The target is a Bacillota protein annotated as a multidrug MFS transporter, possibly just one domain of it.

Target sequence: MIFVTVGTHEDSFDRLIKEIDRLKGEKIILEDVKIQIGYTKYLPKYCSYERVIGFERMNKLAKEARIIITHGGPGSMLLALQYNKIPIVVPRQKKFNEHVDDHQVYFSKRMKAENRVLTVFDIECLEDIIVNYSEIVANNEVDEVSCTSNFVRRFKIIADELLI

Starting nanobody: QVQLVETGGGLVQPGGSLKLSCAASGSSVNSILMGWYRQAPGKQRELVATMNLDGYTASEDSVKGRFTISRDNAKNTVYLQMNSLKPEDTAVYYCNAKLYRGGRQDYWGQGTQVTVSS

Modelled complex:
Amino acid sequence: MIFVTVGTHEDSFDRLIKEIDRLKGEKIILEDVKIQIGYTKYLPKYCSYERVIGFERMNKLAKEARIIITHGGPGSMLLALQYNKIPIVVPRQKKFNEHVDDHQVYFSKRMKAENRVLTVFDIECLEDIIVNYSEIVANNEVDEVSCTSNFVRRFKIIADELLI
Amino acid sequence: QVQLVETGGGLVQPGGSLKLSCAASGSSVNSILMGWYRQAPGKQRELVATMNLDGYTASEDSVKGRFTISRDNAKNTVYLQMNSLKPEDTAVYYCNAKLYRGGRQDYWGQGTQVTVSS
């Protein structure tokens, strides 16, 4: 299953939750999705959700999940790493009114430099990262993936063409 | 460039079975998202069954339990096993491949006709 958490910060995270729900509804994501939506205003149509999840249940979901998708909060990233999983991290950004500042962006960039997380800044990259997650992790390609517009996509295309 | 060739369509009586094949070239079927779609006369093309890179599958509700998507990596081929066929399953069946490089790119086969009639 896929576990998604946006934390409990009071600002809505519609950008992430809408995209996950779209991918489930379009049958791009085929496995079960469980979402902690926090105070997000958008309610998923195709995914199971809860607003707040207790500590023991968070740990159980993080242990059971194949993919953990989280906001840029340090606690949620460390939870995934505790279970030896490389989380997909979508940091909250000030420009989207998701937080008062960009501290999650800066922290996520530091964790990305250590090749322990898959950071997504542009939500349009999330589909590619989810679809390719097992291959990225199995082939130790975490450092080759960046969710910046055309540059990341162009590197991925070149690599696929050389192998195929 | 991915190329897809469907085979296995034909005329069959209600309750019968067919197995469609989609031979792929230009990419491995275990490295792309594969699906079967169908288009009945006067209707829009609709998803029938899909398989992701990890081997998870899903089917549309109207064919659930009757149609099964599968793949053979050695033959680079995806199949649709169609059982308990009904007249409403009559359509052109298309193979689809989704390749994720610089965004999603969809590739389609030519289609194969399935006709379920007495």

The nanobody, numbered sequentially along its chain, sits across loops and helices of the target. Its CDR2 lies against target L30, E31, R66, V131 and S134, its CDR3 meets the helical target residues E127, D128 and V131, and its framework L47 rests on target K27. Every structure and effect on binding here comes from computational prediction, not measurement. Each step mutates the best nanobody so far, called the template, and is compared with it.

## Step 1

What do T57->A, Y100->R and G102->Y do together? In CDR2, T57 grazes target L30. In CDR3, Y100 hydrogen-bonds to target E127 and lies against E127, D128 and V131, while G102 has no steady contact.

Prediction: The variant is predicted to bind far worse, with no reliable pose. Losing the tyrosine's contacts is a plausible cause, but the three mutations cannot be separated.

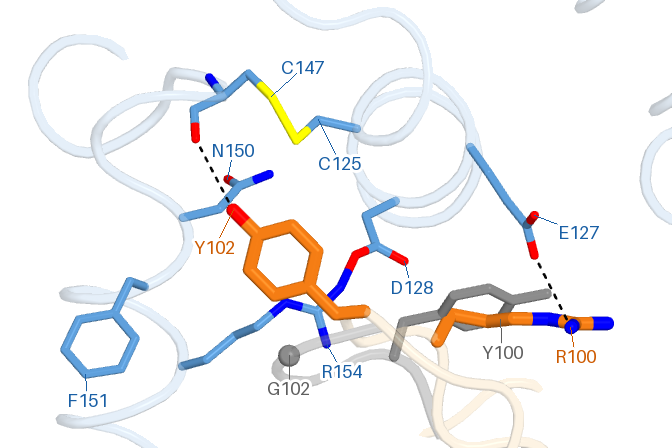
Y100->R and G102->Y with target E127, D128 and F151; old side chains are gray, new ones orange and target residues blue. Only one of the repeated predictions is pictured each time, with dashes for its possible hydrogen bonds; the text goes by what most predictions agree on, which may be fewer bonds.

## Step 2

How does Y56->H fare in CDR2, where the tyrosine rests on target L30 and E31?

Prediction: Computed binding is about the same, so the template stays. Histidine only brushes target L30, but the binder's A58 now packs there, perhaps compensating.

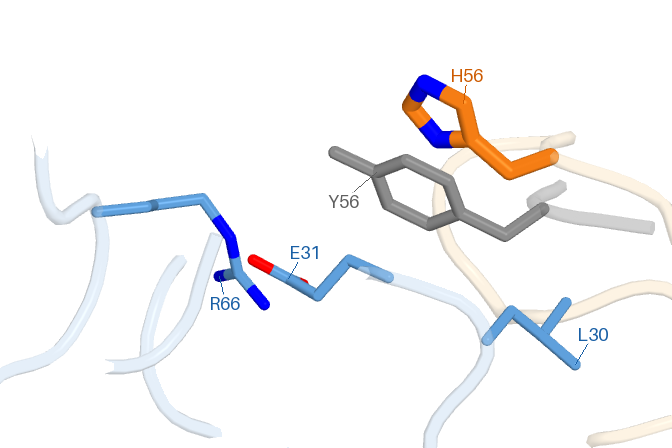
Y56->H with target L30, E31 and R66.

## Step 3

S31 in CDR1 has no steady contact with the target. What follows from S31->D?

Prediction: The mutation is computed to be neutral and is not kept. Aspartate finds no lasting partner either.

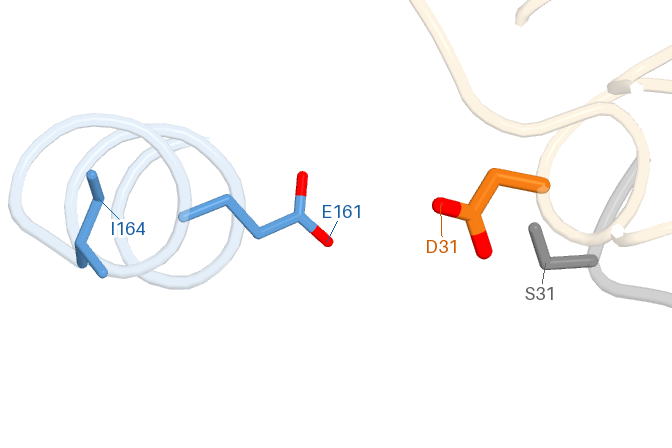
S31->D with target E161 and I164.

## Step 4

What about M51->L, G102->F and R104->S? M51 in CDR2 skims target L30, G102 has no steady contact, and R104 in CDR3 forms a salt bridge with target E127.

Prediction: The set is computed to be strongly unfavorable, and no dependable pose emerges. The lost charge pair or the bulk replacing a flexible glycine could each be responsible.

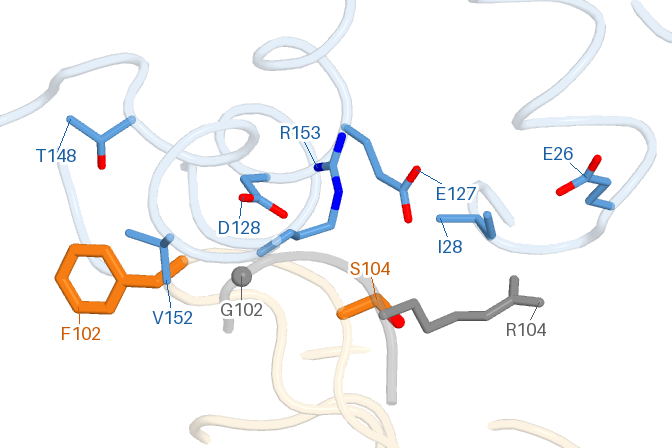
G102->F and R104->S with target I28, E127 and D128.

## Step 5

A58 in CDR2 lightly touches target K27 and L30. What does A58->F do?

Prediction: This variant is predicted to bind better and becomes the template. The ring packs on target K27, probably covering hydrocarbon in the lysine side chain that alanine hardly reaches.

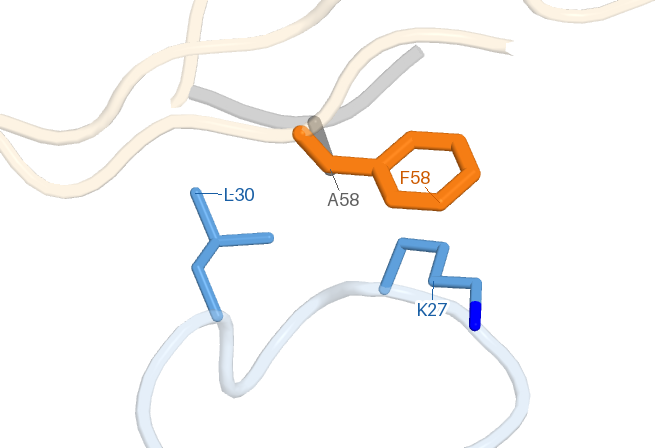
A58->F with target K27 and L30.

## Step 6

What happens with Y100->S, at the tyrosine that hydrogen-bonds to target E127 and covers E127, D128 and V131?

Prediction: Binding is predicted to be much worse. Serine holds no steady contact and the pose shifts. The binder's L33 gains target L30, but Y56 loses it, and the G102 and G103 backbones lose hydrogen bonds to target D128. The tyrosine seems to anchor CDR3.

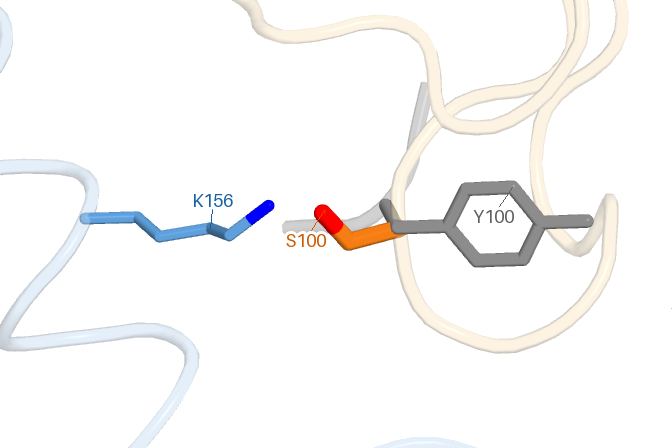
Y100->S with target K156, the old binder overlaid on the new pose.

## Step 7

How does R101->A compare, given that this CDR3 arginine just brushes target D128 and K156?

Prediction: There is no appreciable computed change, and the template stands. Alanine packs on target I158, and the arginine's glancing contacts appear dispensable.

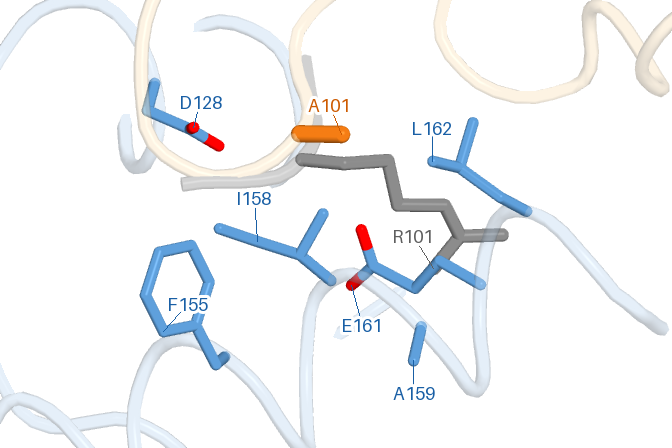
R101->A with target D128, F155 and I158.

## Step 8

With F58 in place, Y56 packs on target L30 and E31 and hydrogen-bonds to E31. What does Y56->H do now?

Prediction: Predicted binding is again about level, and the mutation is set aside. Histidine keeps both packing contacts without the hydrogen bond, suggesting that bond adds little.

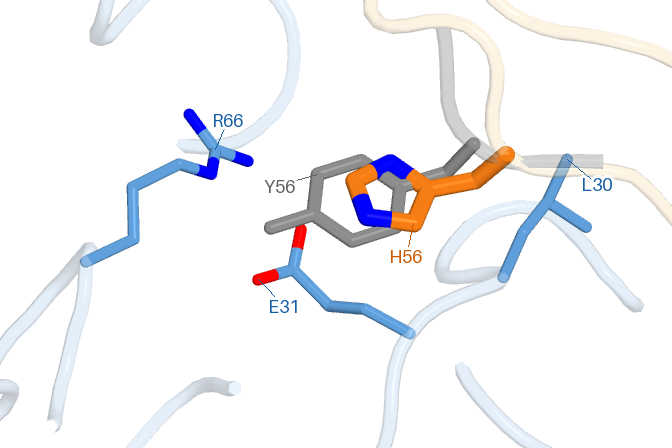
Y56->H with target L30, E31 and R66.

## Step 9

K98 in CDR3 lies against target I28. What comes of K98->L?

Prediction: The mutation is computed to be highly unfavorable, leaving no trustworthy pose. One packing contact does not explain so large an effect; lysine's reach or charge may matter.

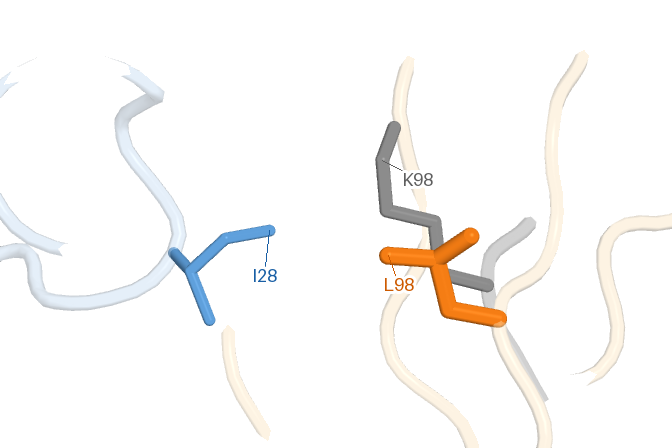
K98->L with target I28.

## Step 10

What about Y56->F, which removes the hydroxyl from a residue that rests on target L30 and E31 and hydrogen-bonds to E31?

Prediction: The change is computed to be favorable and joins the template. Phenylalanine keeps the packing and adds target R66. A nonpolar ring may settle against these side chains more snugly than tyrosine or histidine does.

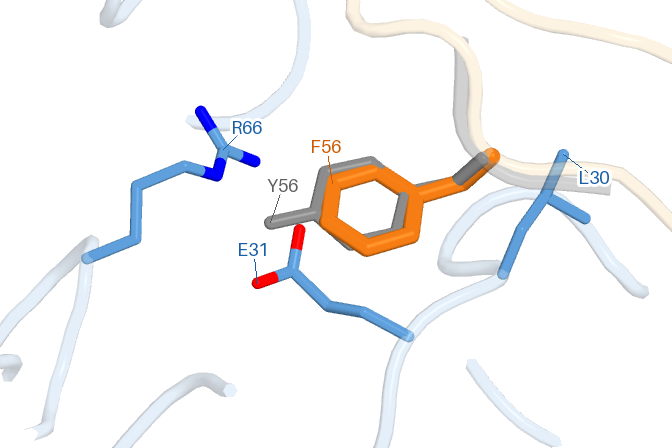
Y56->F with target L30, E31 and R66.

## Step 11

Y100 packs on target E127, D128 and V131 and hydrogen-bonds to E127. How does Y100->M fare?

Prediction: The variant is predicted to bind far worse. Methionine touches the same residues, and the binder's I32 gains target V131, but the hydrogen bond is gone. The site apparently needs tyrosine's hydroxyl, its rigid ring, or both.

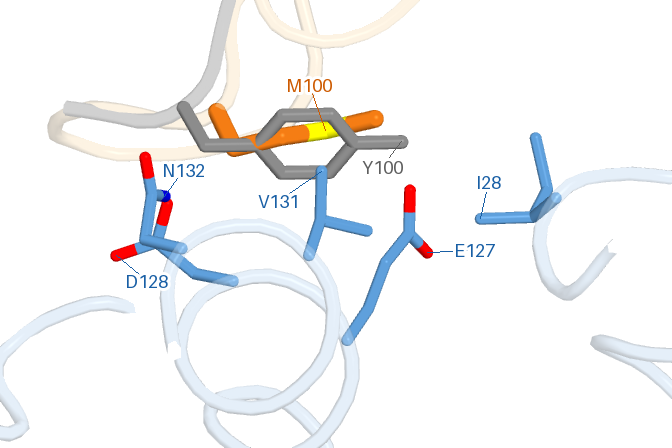
Y100->M with target E127, D128 and V131.

## Step 12

What does G103->K do in CDR3, where the glycine makes only slight contact with target D128?

Prediction: Computed binding hardly moves, so glycine stays. Lysine forms no steady contact despite the acidic residues in this region.

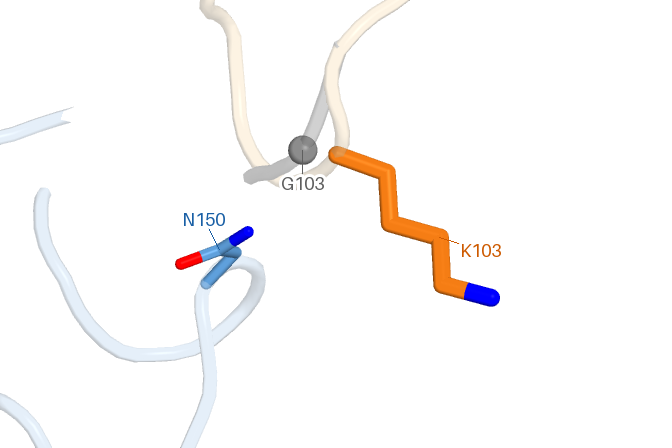
G103->K with target N150, the old binder overlaid on the new pose.

## Step 13

L33 in CDR1 packs on target I28. What is the effect of L33->I?

Prediction: It is computed to be unfavorable. Isoleucine touches target V131 instead of I28, perhaps because branching next to the backbone redirects the side chain.

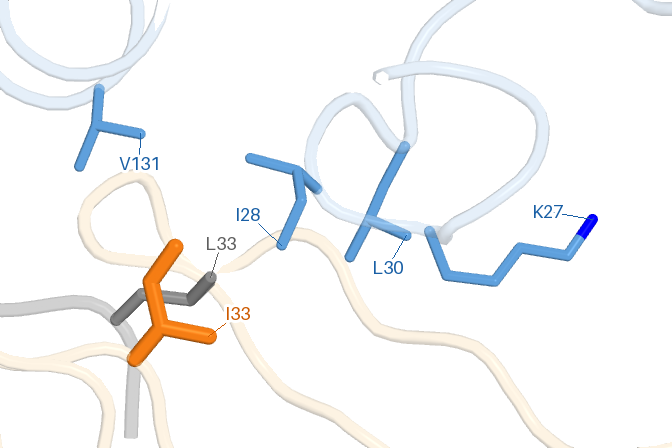
L33->I with target I28, L30 and V131.

## Step 14

How do L33->W, N52->Y and Y100->M act together? L33 rests on target I28, N52 in CDR2 on target L30, and Y100 hydrogen-bonds to target E127 while covering E127, D128 and V131.

Prediction: Much worse binding is predicted, with no credible pose. Y100->M is already very unfavorable alone, so the two new aromatic residues cannot be judged.

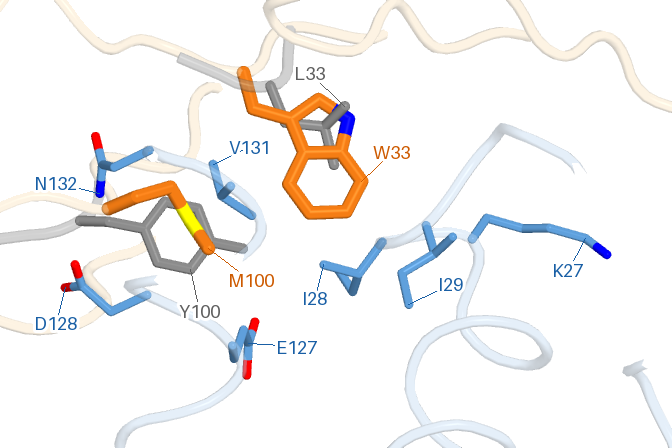
L33->W and Y100->M with target I28, E127 and V131, the variant overlaid on the earlier pose.

## Step 15

What follows from F58->I, Y100->R and R104->H? F58 packs on target K27, and Y100 has its hydrogen bond and packing around target E127. R104 pairs with E127 but also sits near the like-charged target R22.

Prediction: The combination is computed to be severely unfavorable, and the pose is uncertain. Altering both partners of E127 and the ring on K27 probably removes too much support, though no single cause is isolated.

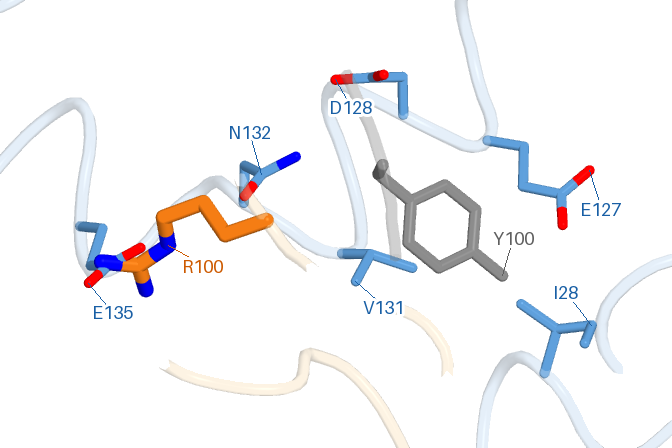
Y100->R with target E127, D128 and V131, the variant overlaid on the earlier pose.

## Step 16

What do S28->P, I32->L and L33->H do in CDR1? The binder's S28 and I32 have no steady contacts, and L33 lies against target I28.

Prediction: The variant is predicted to bind better, and all three mutations enter the template. H33 packs on target I28 and L30 and hydrogen-bonds to the K27 backbone. L53 picks up packing on target V131, and the Y100 backbone bonds to target N132. P28 and L32 make no steady contact but may shape the loop, so the credit cannot be assigned to one mutation.

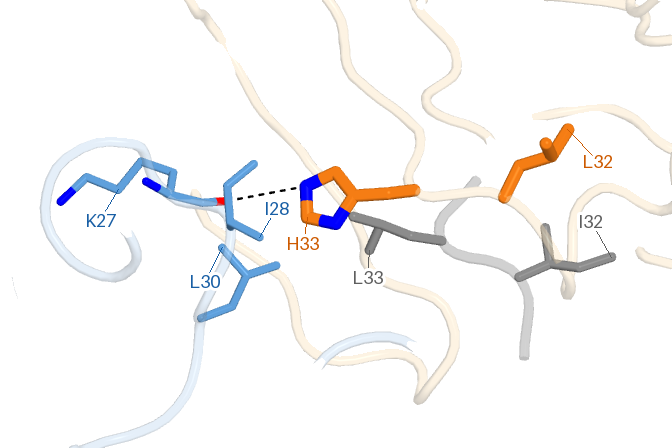
L33->H and I32->L with target K27, I28 and L30.

## Step 17

D54 in CDR2 forms a salt bridge with target R66 and a hydrogen bond with target S134. How does D54->L compare?

Prediction: Binding is predicted to be worse. Leucine packs on R66 but supplies neither polar interaction, which suggests this spot prefers a negative charge.

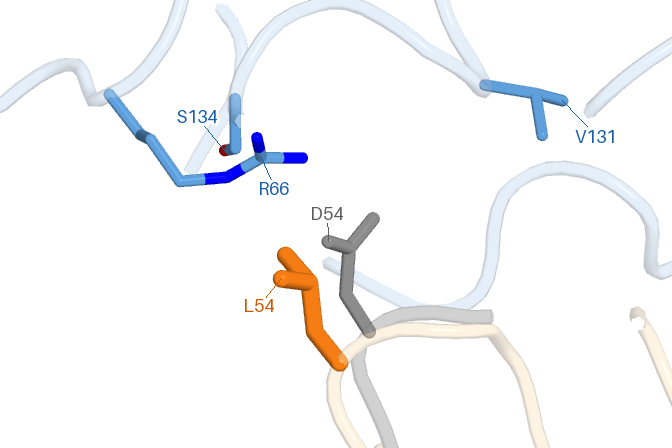
D54->L with target R66, V131 and S134.

## Step 18

What about H33->M, where histidine bonds to the backbone of target K27 and packs on I28 and L30?

Prediction: The mutation is computed to make little difference, and histidine stays. Methionine keeps both packing contacts without the hydrogen bond, so that bond seems optional.

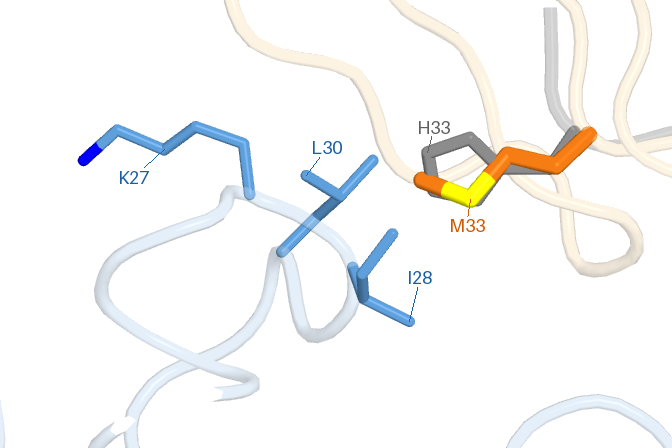
H33->M with target K27, I28 and L30.

## The resulting design

The best design is the template from step 16, carrying S28->P, I32->L, L33->H, Y56->F and A58->F. It has a confidently modelled interface and is predicted to bind far better than the start.

Final nanobody: QVQLVETGGGLVQPGGSLKLSCAASGSPVNSLHMGWYRQAPGKQRELVATMNLDGFTFSEDSVKGRFTISRDNAKNTVYLQMNSLKPEDTAVYYCNAKLYRGGRQDYWGQGTQVTVSS

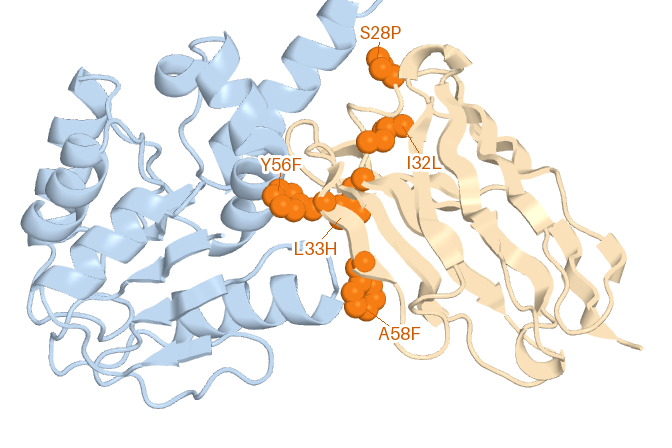
The final complex, with the target pale blue, the binder pale orange and side chains that differ from the start as orange spheres.

## What the target wants

At the acidic helix holding target E127 and D128, the predictions favor tyrosine at binder position 100, where neither serine nor methionine substitutes. R104 and the G102 and G103 backbones add polar contacts, though R104 is never tested alone.

Along the target loop from K27 to E31, they favor packing: phenylalanine at binder positions 56 and 58, and histidine or methionine at 33, reaching target I28 and L30. They also favor keeping binder K98 against target I28, and D54 paired with target R66 and S134.

The substitutions computed to be worth avoiding are isoleucine at 33, leucine at 54 or 98, and the tested replacements of Y100. The mutations tried at binder positions 31, 101 and 103 leave predicted binding about unchanged.